# Reshaping a Minibinder's Interface with a Peroxiredoxin

The target, a thioredoxin-dependent peroxiredoxin from Bacillales: MNSLNDQLAAVTADFVKAAPQEILEVFARAADALVNLAPEGLQIGAKAPDFVLLNPSGNEVRLYEELKKGPVILVFYRGAWCPYCNLTLAAYQHALGDIHATGAQLVAVSPQTPDASLTMQEKHDLQFHVLSDKGNVTADAYKLTFSLQKELIDVHRKLGIELSLFNGDEAWRLPVPATFVVSQERVVTYAYVNTDHTHRTDPRDVLEHLKSK

The starting design, a two-helix minibinder of 66 residues: KKIKKLINLIAYIEKMSKEMIDDAIIEIKRLKRQGKLTKKSKKKILKPVKIAFIGYYDTIKDFIKK

Backbone model:
């Protein structure tokens, strides 16, 4: 069984093999720029901001109500258009039974519309909350957002990604992918924030954190 | 060298195209099950697919011209 890290690396290897050099160079420049201007994300020990976000059915989900049930794993992801995000959420679904066994709940958040979030939920048969953060309001509060540079926007379009159609606005803003664990006391106890969008937290690392308390 | 890269690019685009179409099919089937599939809603669902194919075509065209 291939680990999440192996699956992510395979996606990157396929892309590097296939993409024209000028596209690879745009991604390299964008990655360098983001390292220098990187959103820090909330730090361990910070109070986790509350939020109320819509699930794909249009019903509200509130973080502080979910915390009454146990700790919450928060996964900020980019969208169903992102192959790394698809692999990541599928891995978390595979681990969901083990996550629930620790008493934790899993919540995934993206700037996508509810319709786009529902497509993500349906294609992977996700049994956890998949919420729509319209306008990146929650991602802003978690200090994760960045704006894409013009040349990066152009490359996304060349790769078939018209972000405005997935997010329902023309902002071209995304969260840096991130994983947090929020305790029932509303405190961030685990934080992984990586400006390199090709890396994600393996659910086994989060489970190890939850078990080690 | 250039031909090999073009073959790899086309194969990658084929994979991405399949995923985009599959996502659209999931949504179309959902609306049909709900009795909500109309000409307008179908057009809305297919718009991202249409735009994606334009982007893929432009990428191949630009690569061939160089």
């Amino acid at each position: 069984m291939n680990s999440l890290n192996d699956q992510l690396a395979a996606v990157t290897a396929d892309f590097v093999k296939a993409a024209p050099q000028e596209i690879l160079e745009v991604f390299a420049r964008a990655a360098d720029a983001l390292v220098n201007l990187a959103p820090e994300g909330l730090q361990i020990g910070a109070k986790a901001p509350d939020f109320v976000l819509l699930n794909p059915s249009g019903n509200e989900v509130r973080l502080y109500e979910e915390l009454k049930k146990g700790p919450v794993i928060l996964v900020f992801y980019r969208g169903a258009w992102c192959p790394y995000c698809n692999l990541t959420l599928a891995a978390y679904q595979h681990a969901l039974g083990d996550i629930h066994a620790t008493g934790a709940q899993l919540v995934a958040v993206s700037p996508q519309t509810p319709d786009a979030s529902l497509t993500m939920q349906e294609k992977h048969d996700l049994q956890f909350h998949v919420l729509s953060d319209k306008g990146n309001v929650t991602a802003d509060a978690y200090k994760l957002t960045f704006s894409l540079q013009k040349e990066l926007i152009d490359v996304h379009r060349k790769l078939g990604i018209e972000l405005s159609l997935f997010n329902g606005d023309e902002a071209w803003r995304l969260p840096v992918p991130a994983t947090f664990v929020v305790s029932q006391e509303r405190v961030v106890t685990y934080a992984y924030v990586n400006t390199d969008h090709t890396h994600r937290t393996d659910p086994r690392d989060v489970l190890e954190h939850l078990k080690s308390k | 060298k250039k031909i090999k890269k073009l073959i790899n690019l086309i194969a990658y685009i084929e994979k991405m195209s399949k995923e985009m179409i599959d996502d659209a099919i999931i949504e179309i089937k959902r609306l049909k099950r709900q009795g909500k599939l109309t000409k307008k809603s179908k057009k809305k669902i297919l718009k991202p697919v249409k735009i994606a194919f334009i982007g893929y075509y432009d990428t191949i065209k630009d690569f061939i011209k160089k």

The site is mostly helical and has three main parts. Target residues Asp14 to Leu24 offer nonpolar surface at Phe15, Ala18 and Pro20, along with exposed backbone, and meet the beginning of binder helix 1 and the end of helix 2. The charged target stretch from Asp115 to Lys123 faces the far end of helix 1. Target Arg157 to Phe166, including Leu159, Gly160 and Leu165, lies against helix 2.

All structures here come from modelling, and every effect on binding is predicted from those models rather than measured. Each variant is made from, and compared with, the best design so far, called the working design.

## 1. A52P

With A52P, computed binding goes down sharply. Binder Ala52, in helix 2, rests against target Gly160, whereas the proline variant cannot be placed reliably on the target. Proline lacks the backbone NH that helical hydrogen bonding needs, so it probably distorts the helix where it approaches the target. Alanine stays.

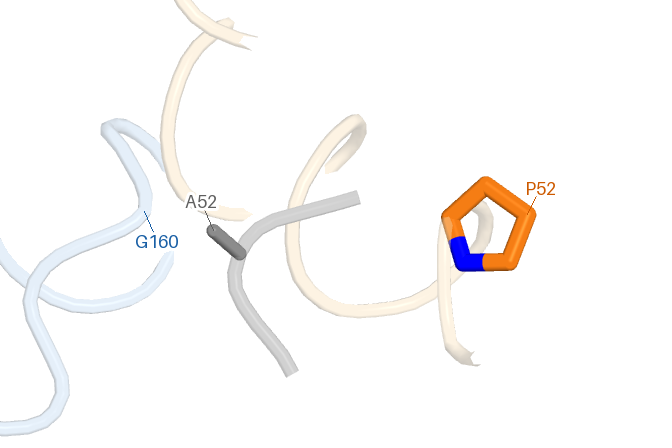
A52P, with the variant laid onto the earlier design's pose, showing the old side chain in gray, the new one in orange and target Gly160 in blue. Only one of the repeated predictions is pictured each time, with dashes for its possible hydrogen bonds; the discussion ignores those that don't recur across predictions.

## 2. L9D

L9D ranks far lower than the working design and is dropped. Binder Leu9, in helix 1, lies against target Pro20; with aspartate, the model finds no dependable binding arrangement. A likely reason is that a short, charged side chain gives up hydrophobic contact and is costly to bury beside a nonpolar ring.

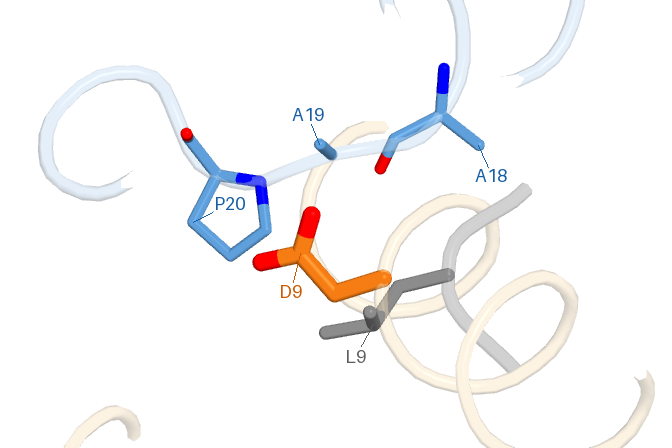
L9D beside target Ala18, Ala19 and Pro20.

## 3. I13F

I13F is expected to enhance affinity greatly, and it enters the working design. Binder Ile13 has no consistent partner on the target, but Phe13 reaches from helix 1 to target Leu159. The larger ring plausibly fills a hydrophobic gap. Farther along the helix, binder Arg30 gains hydrogen bonds to target Thr119 and the Asp115 backbone, suggesting that the whole helix settles more closely.

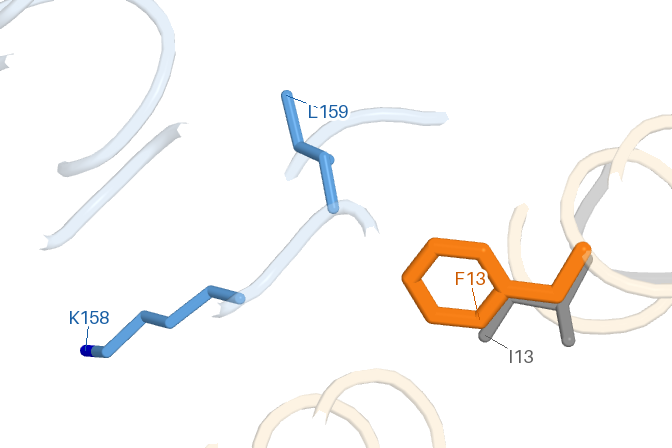
I13F with target Lys158 and Leu159.

## 4. P48V and K66R

Together, P48V and K66R leave computed binding essentially unchanged, and neither is kept. Binder Val48, in helix 2, touches target Leu165 as proline does. At the binder's C-terminus, Arg66 preserves lysine's salt bridge to target Glu22. Both replacements offer similar chemistry to the same partners.

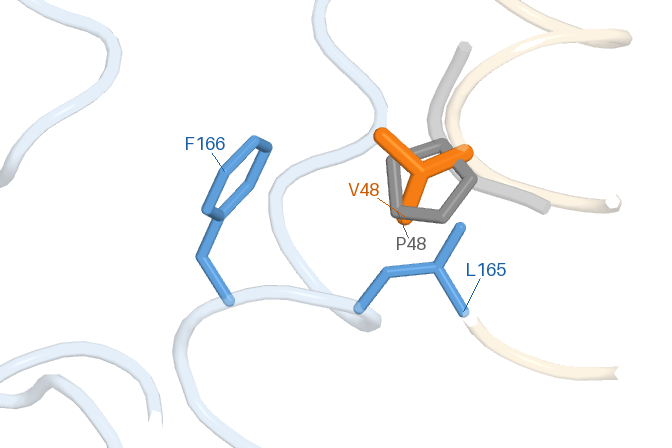
P48V near target Leu165 and Phe166.

## 5. K5Q, R30K, I51V and Y56M

The variant carrying K5Q, R30K, I51V and Y56M ranks far lower and is discarded. Binder Lys5 lies along target Lys17 to Ala19 and hydrogen bonds to the backbone of Val16 and Ala19; glutamine keeps only the Ala19 bond. Binder Lys30 still touches target Leu118 and Glu122 but lacks arginine's hydrogen bonds and Glu122 salt bridge.

In helix 2, Tyr56 sits against target Leu159 and Gly160, while Met56 only grazes Lys158 and Leu159. Binder Val51 keeps target Glu162 and adds Leu165, and binder Lys44 gains a salt bridge to target Asp115. The losses seem to outweigh these gains, but no single substitution can be blamed.

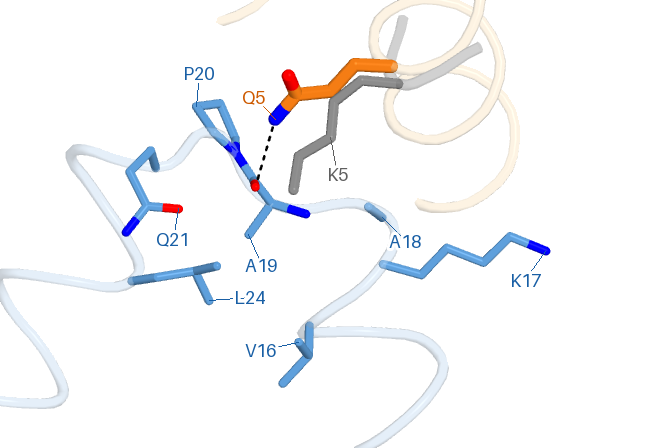
K5Q alongside target Val16 to Gln21 and Leu24.

## 6. N8D and G55A

N8D with G55A ranks about level with the working design, which stays as it is. Binder Asp8 contacts target Lys17 and Ala18 just as asparagine does. In helix 2, Gly55 skims target Arg157 and Lys158, and alanine's methyl group firms up the Lys158 contact, with no evident benefit for the pair.

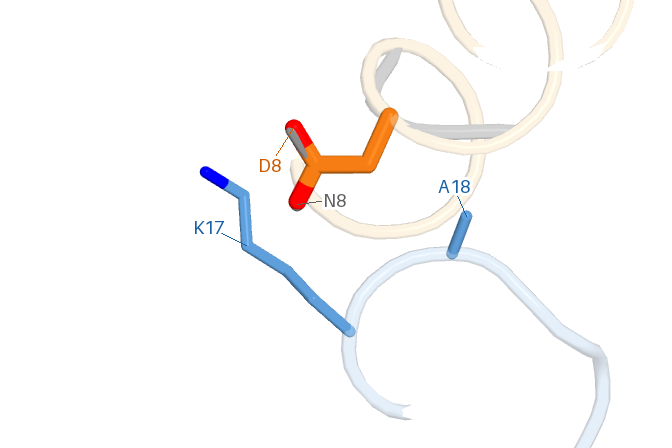
N8D next to target Lys17 and Ala18.

## 7. L9N and M16V

Combining L9N and M16V is expected to reduce affinity severely, so neither is retained. In the working design, Leu9 covers target Pro20 and Met16 brushes target Trp81; the variant has no trustworthy placement. A polar residue at position 9 is the natural suspect given L9D, although valine, a poor helix former, may also contribute.

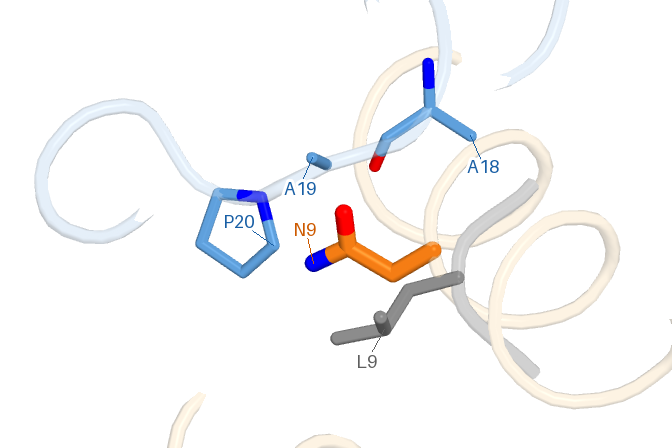
L9N with target Ala18, Ala19 and Pro20.

## 8. N8S, Y56F, D62L and F63M

With N8S, Y56F, D62L and F63M, computed binding goes down steeply, and the set is rejected. Binder Ser8 keeps target Lys17 and Ala18, and Met63 keeps target Pro20. Binder Phe56, lacking tyrosine's hydroxyl, holds target Leu159 but loses Gly160, while Leu62 forfeits aspartate's salt bridge to target Lys158.

Elsewhere, binder Thr59 gains contact with target Pro20 as Leu9 loses it, and binder Lys5 no longer rests on target Ala18 and Ala19. This suggests that helix 1 shifts, though the responsible substitution is unclear.

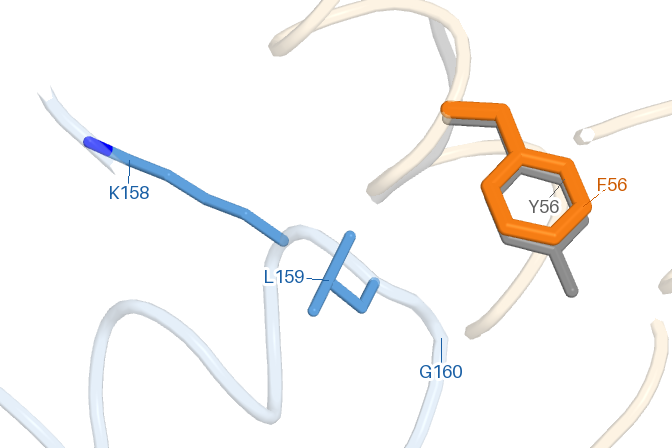
Y56F by target Lys158, Leu159 and Gly160.

## 9. Y56H and D58N

Y56H plus D58N ranks higher, and both join the working design. Binder His56 gives up tyrosine's contact with target Gly160 but stays against Leu159 and adds a hydrogen bond to its backbone. Binder Tyr12 also picks up contact with target Asp14. Position 58 has no lasting target contact as either residue, so histidine is the more obvious explanation, but removing Asp58's charge could matter too.

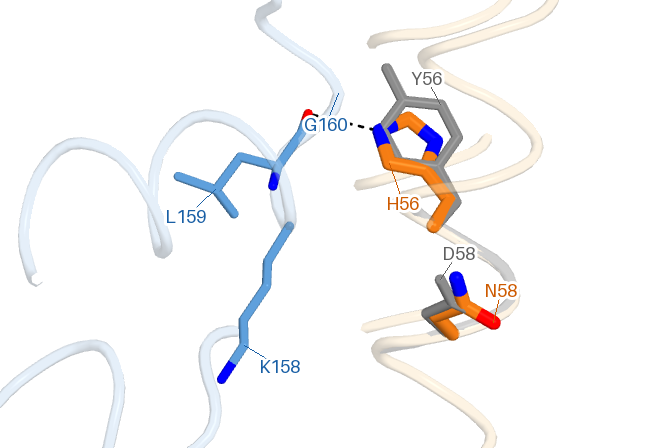
Y56H and D58N with target Lys158, Leu159 and Gly160.

## 10. F13Y and H56A

When F13Y and H56A are made together, computed binding goes down heavily, and the working design stands. Binder Tyr13 still meets target Leu159. Binder Ala56, however, loses histidine's packing and hydrogen bond there and scarcely reaches target Lys158. Binder Lys5 also lets go of target Val16, Lys17 and Ala18, while Pro48 and Ile51 gain target Phe166 and Gly160, respectively. Losing the histidine ring is a plausible cause, but a penalty from the new hydroxyl cannot be excluded.

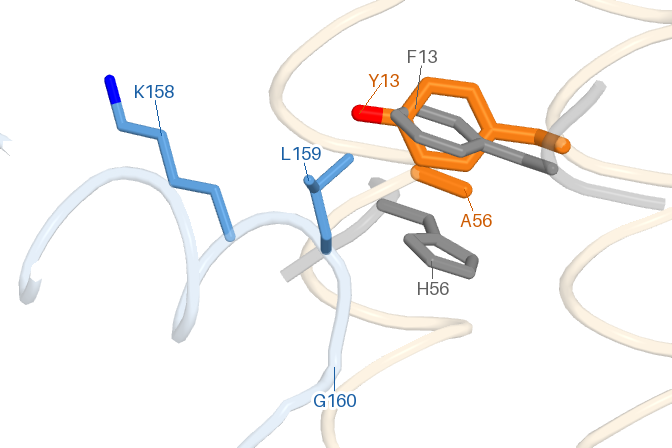
H56A and F13Y around target Lys158, Leu159 and Gly160.

## 11. H56N

H56N alone is expected to reduce affinity, so histidine remains. Binder Asn56 makes only glancing contact with target Lys158 to Gly160, the hydrogen bond to Leu159 disappears, and binder Tyr12 loses target Asp14. Because this variant isolates position 56, it suggests that polarity is not enough: histidine's reach and flat ring probably allow packing and hydrogen bonding at once.

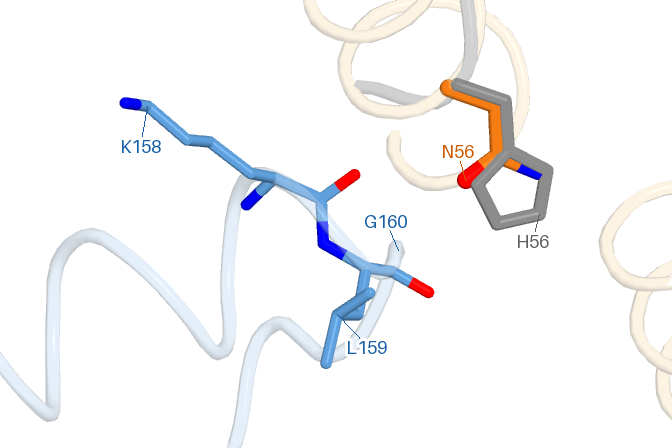
H56N facing target Lys158, Leu159 and Gly160.

## 12. N8Y, M20R, L31Y and G55A

With N8Y, M20R, L31Y and G55A, computed binding goes up, and all four are carried forward. Binder Leu31 has no regular target partner, whereas Tyr31 lies against target Asp115 and hydrogen bonds to it. Neighbouring Arg30 gains a salt bridge to the same aspartate.

Binder Tyr8 keeps target Lys17 and Ala18, and Ala55, like glycine, makes only marginal contact. Binder Met20 skims target Gly160 and Phe166, while Arg20 sits near target Lys123, a potentially repulsive pairing. The network around Asp115 is the likeliest source of the gain, although no variant tests it separately.

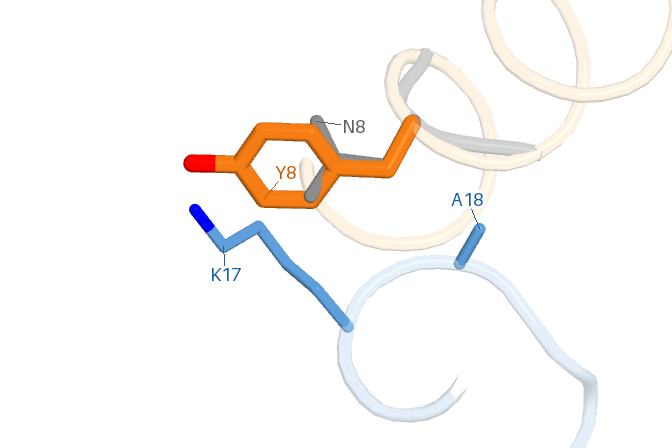
N8Y beside target Lys17 and Ala18.

## 13. I51V and K61I

I51V and K61I make no appreciable difference to predicted affinity and are not adopted. Binder Ile51 spans target Glu162 and Leu165, and the shorter valine keeps only Leu165, hinting that the Glu162 contact is dispensable. Binder position 61 does not steadily engage the target as lysine or isoleucine.

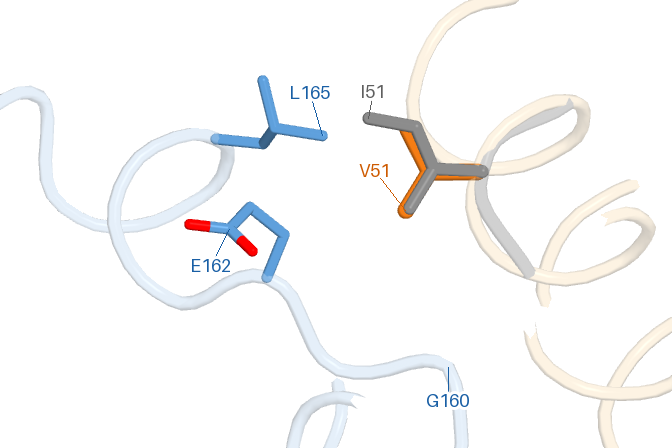
I51V among target Gly160, Glu162 and Leu165.

## 14. K66R

On its own, K66R ranks about the same, so lysine stays. Either binder side chain forms a salt bridge with target Glu22, and binder Met16 gains contact with target Leu159 in the variant. As in variant 4, the two positive residues appear interchangeable.

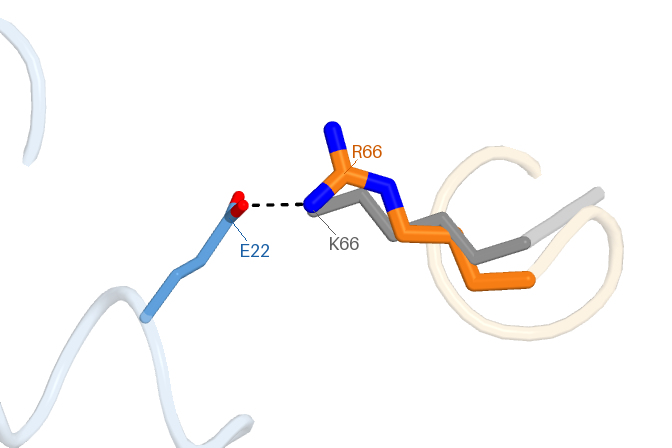
K66R with target Glu22.

## 15. E27Q and I51V

With E27Q and I51V, computed binding holds roughly steady, and neither is taken up. Binder Glu27 sits close to the like charge of target Asp115, whereas Gln27 touches and hydrogen bonds to target Thr119. Binder Val51 again keeps target Leu165 and loses Glu162. Binder Arg20 adds a hydrogen bond to the target Gly160 backbone and contact with Phe166, and Arg30 settles against target Glu122. These mostly attractive changes do not explain the flat result.

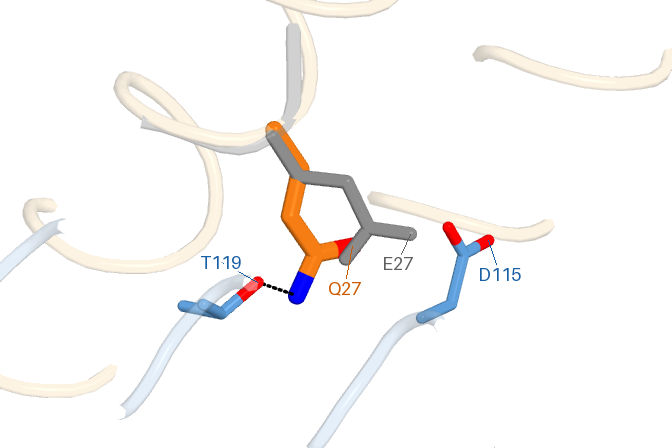
E27Q near target Asp115 and Thr119.

## The resulting design

The best design overall is variant 12: KKIKKLIYLIAYFEKMSKERIDDAIIEIKRYKRQGKLTKKSKKKILKPVKIAFIAHYNTIKDFIKK

It carries N8Y, I13F, M20R, L31Y, G55A, Y56H and D58N. It ranks far higher than the starting design, and its interface is predicted with confidence.

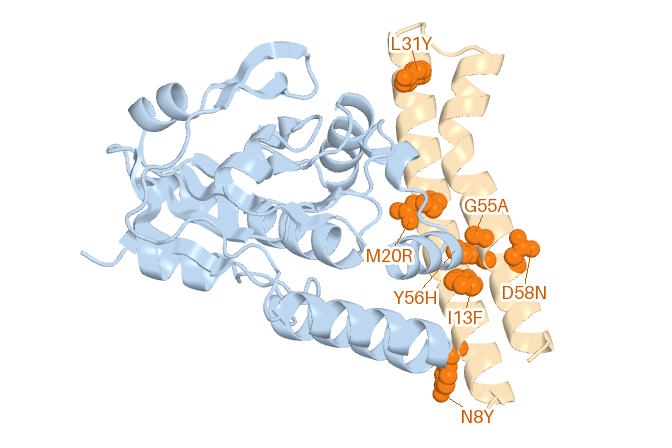
The whole final complex, with the target in pale blue, the binder in pale orange and side chains that differ from the start as orange spheres.

## What this target wants from a binder

The predictions favor a hydrophobic face on helix 1: Leu9 against target Ala18 and Pro20, and Phe13, the clearest single gain, against target Leu159. On helix 2 they favor His56, which both covers Leu159 and bonds to its backbone. Binder Tyr12, Asp23 and Thr59 also hold modelled contacts, but their importance is untested.

Around this core, the higher-ranking designs use long side chains that donate hydrogen bonds: Lys5 to the target backbone at Val16, Lys17 and Ala19, Arg30 to target Asp115, Thr119 and Glu122, and Tyr31 to Asp115. That evidence comes from combined substitutions. Binder positions 8, 48 and 51 appear more tolerant, and position 66 accepts lysine or arginine.

The predictions argue against proline at binder position 52, polar or charged residues at 9, and residues at 56 that lose their hold on target Leu159. They also disfavor combinations that loosen binder Lys5 or Arg30, even when new contacts appear elsewhere.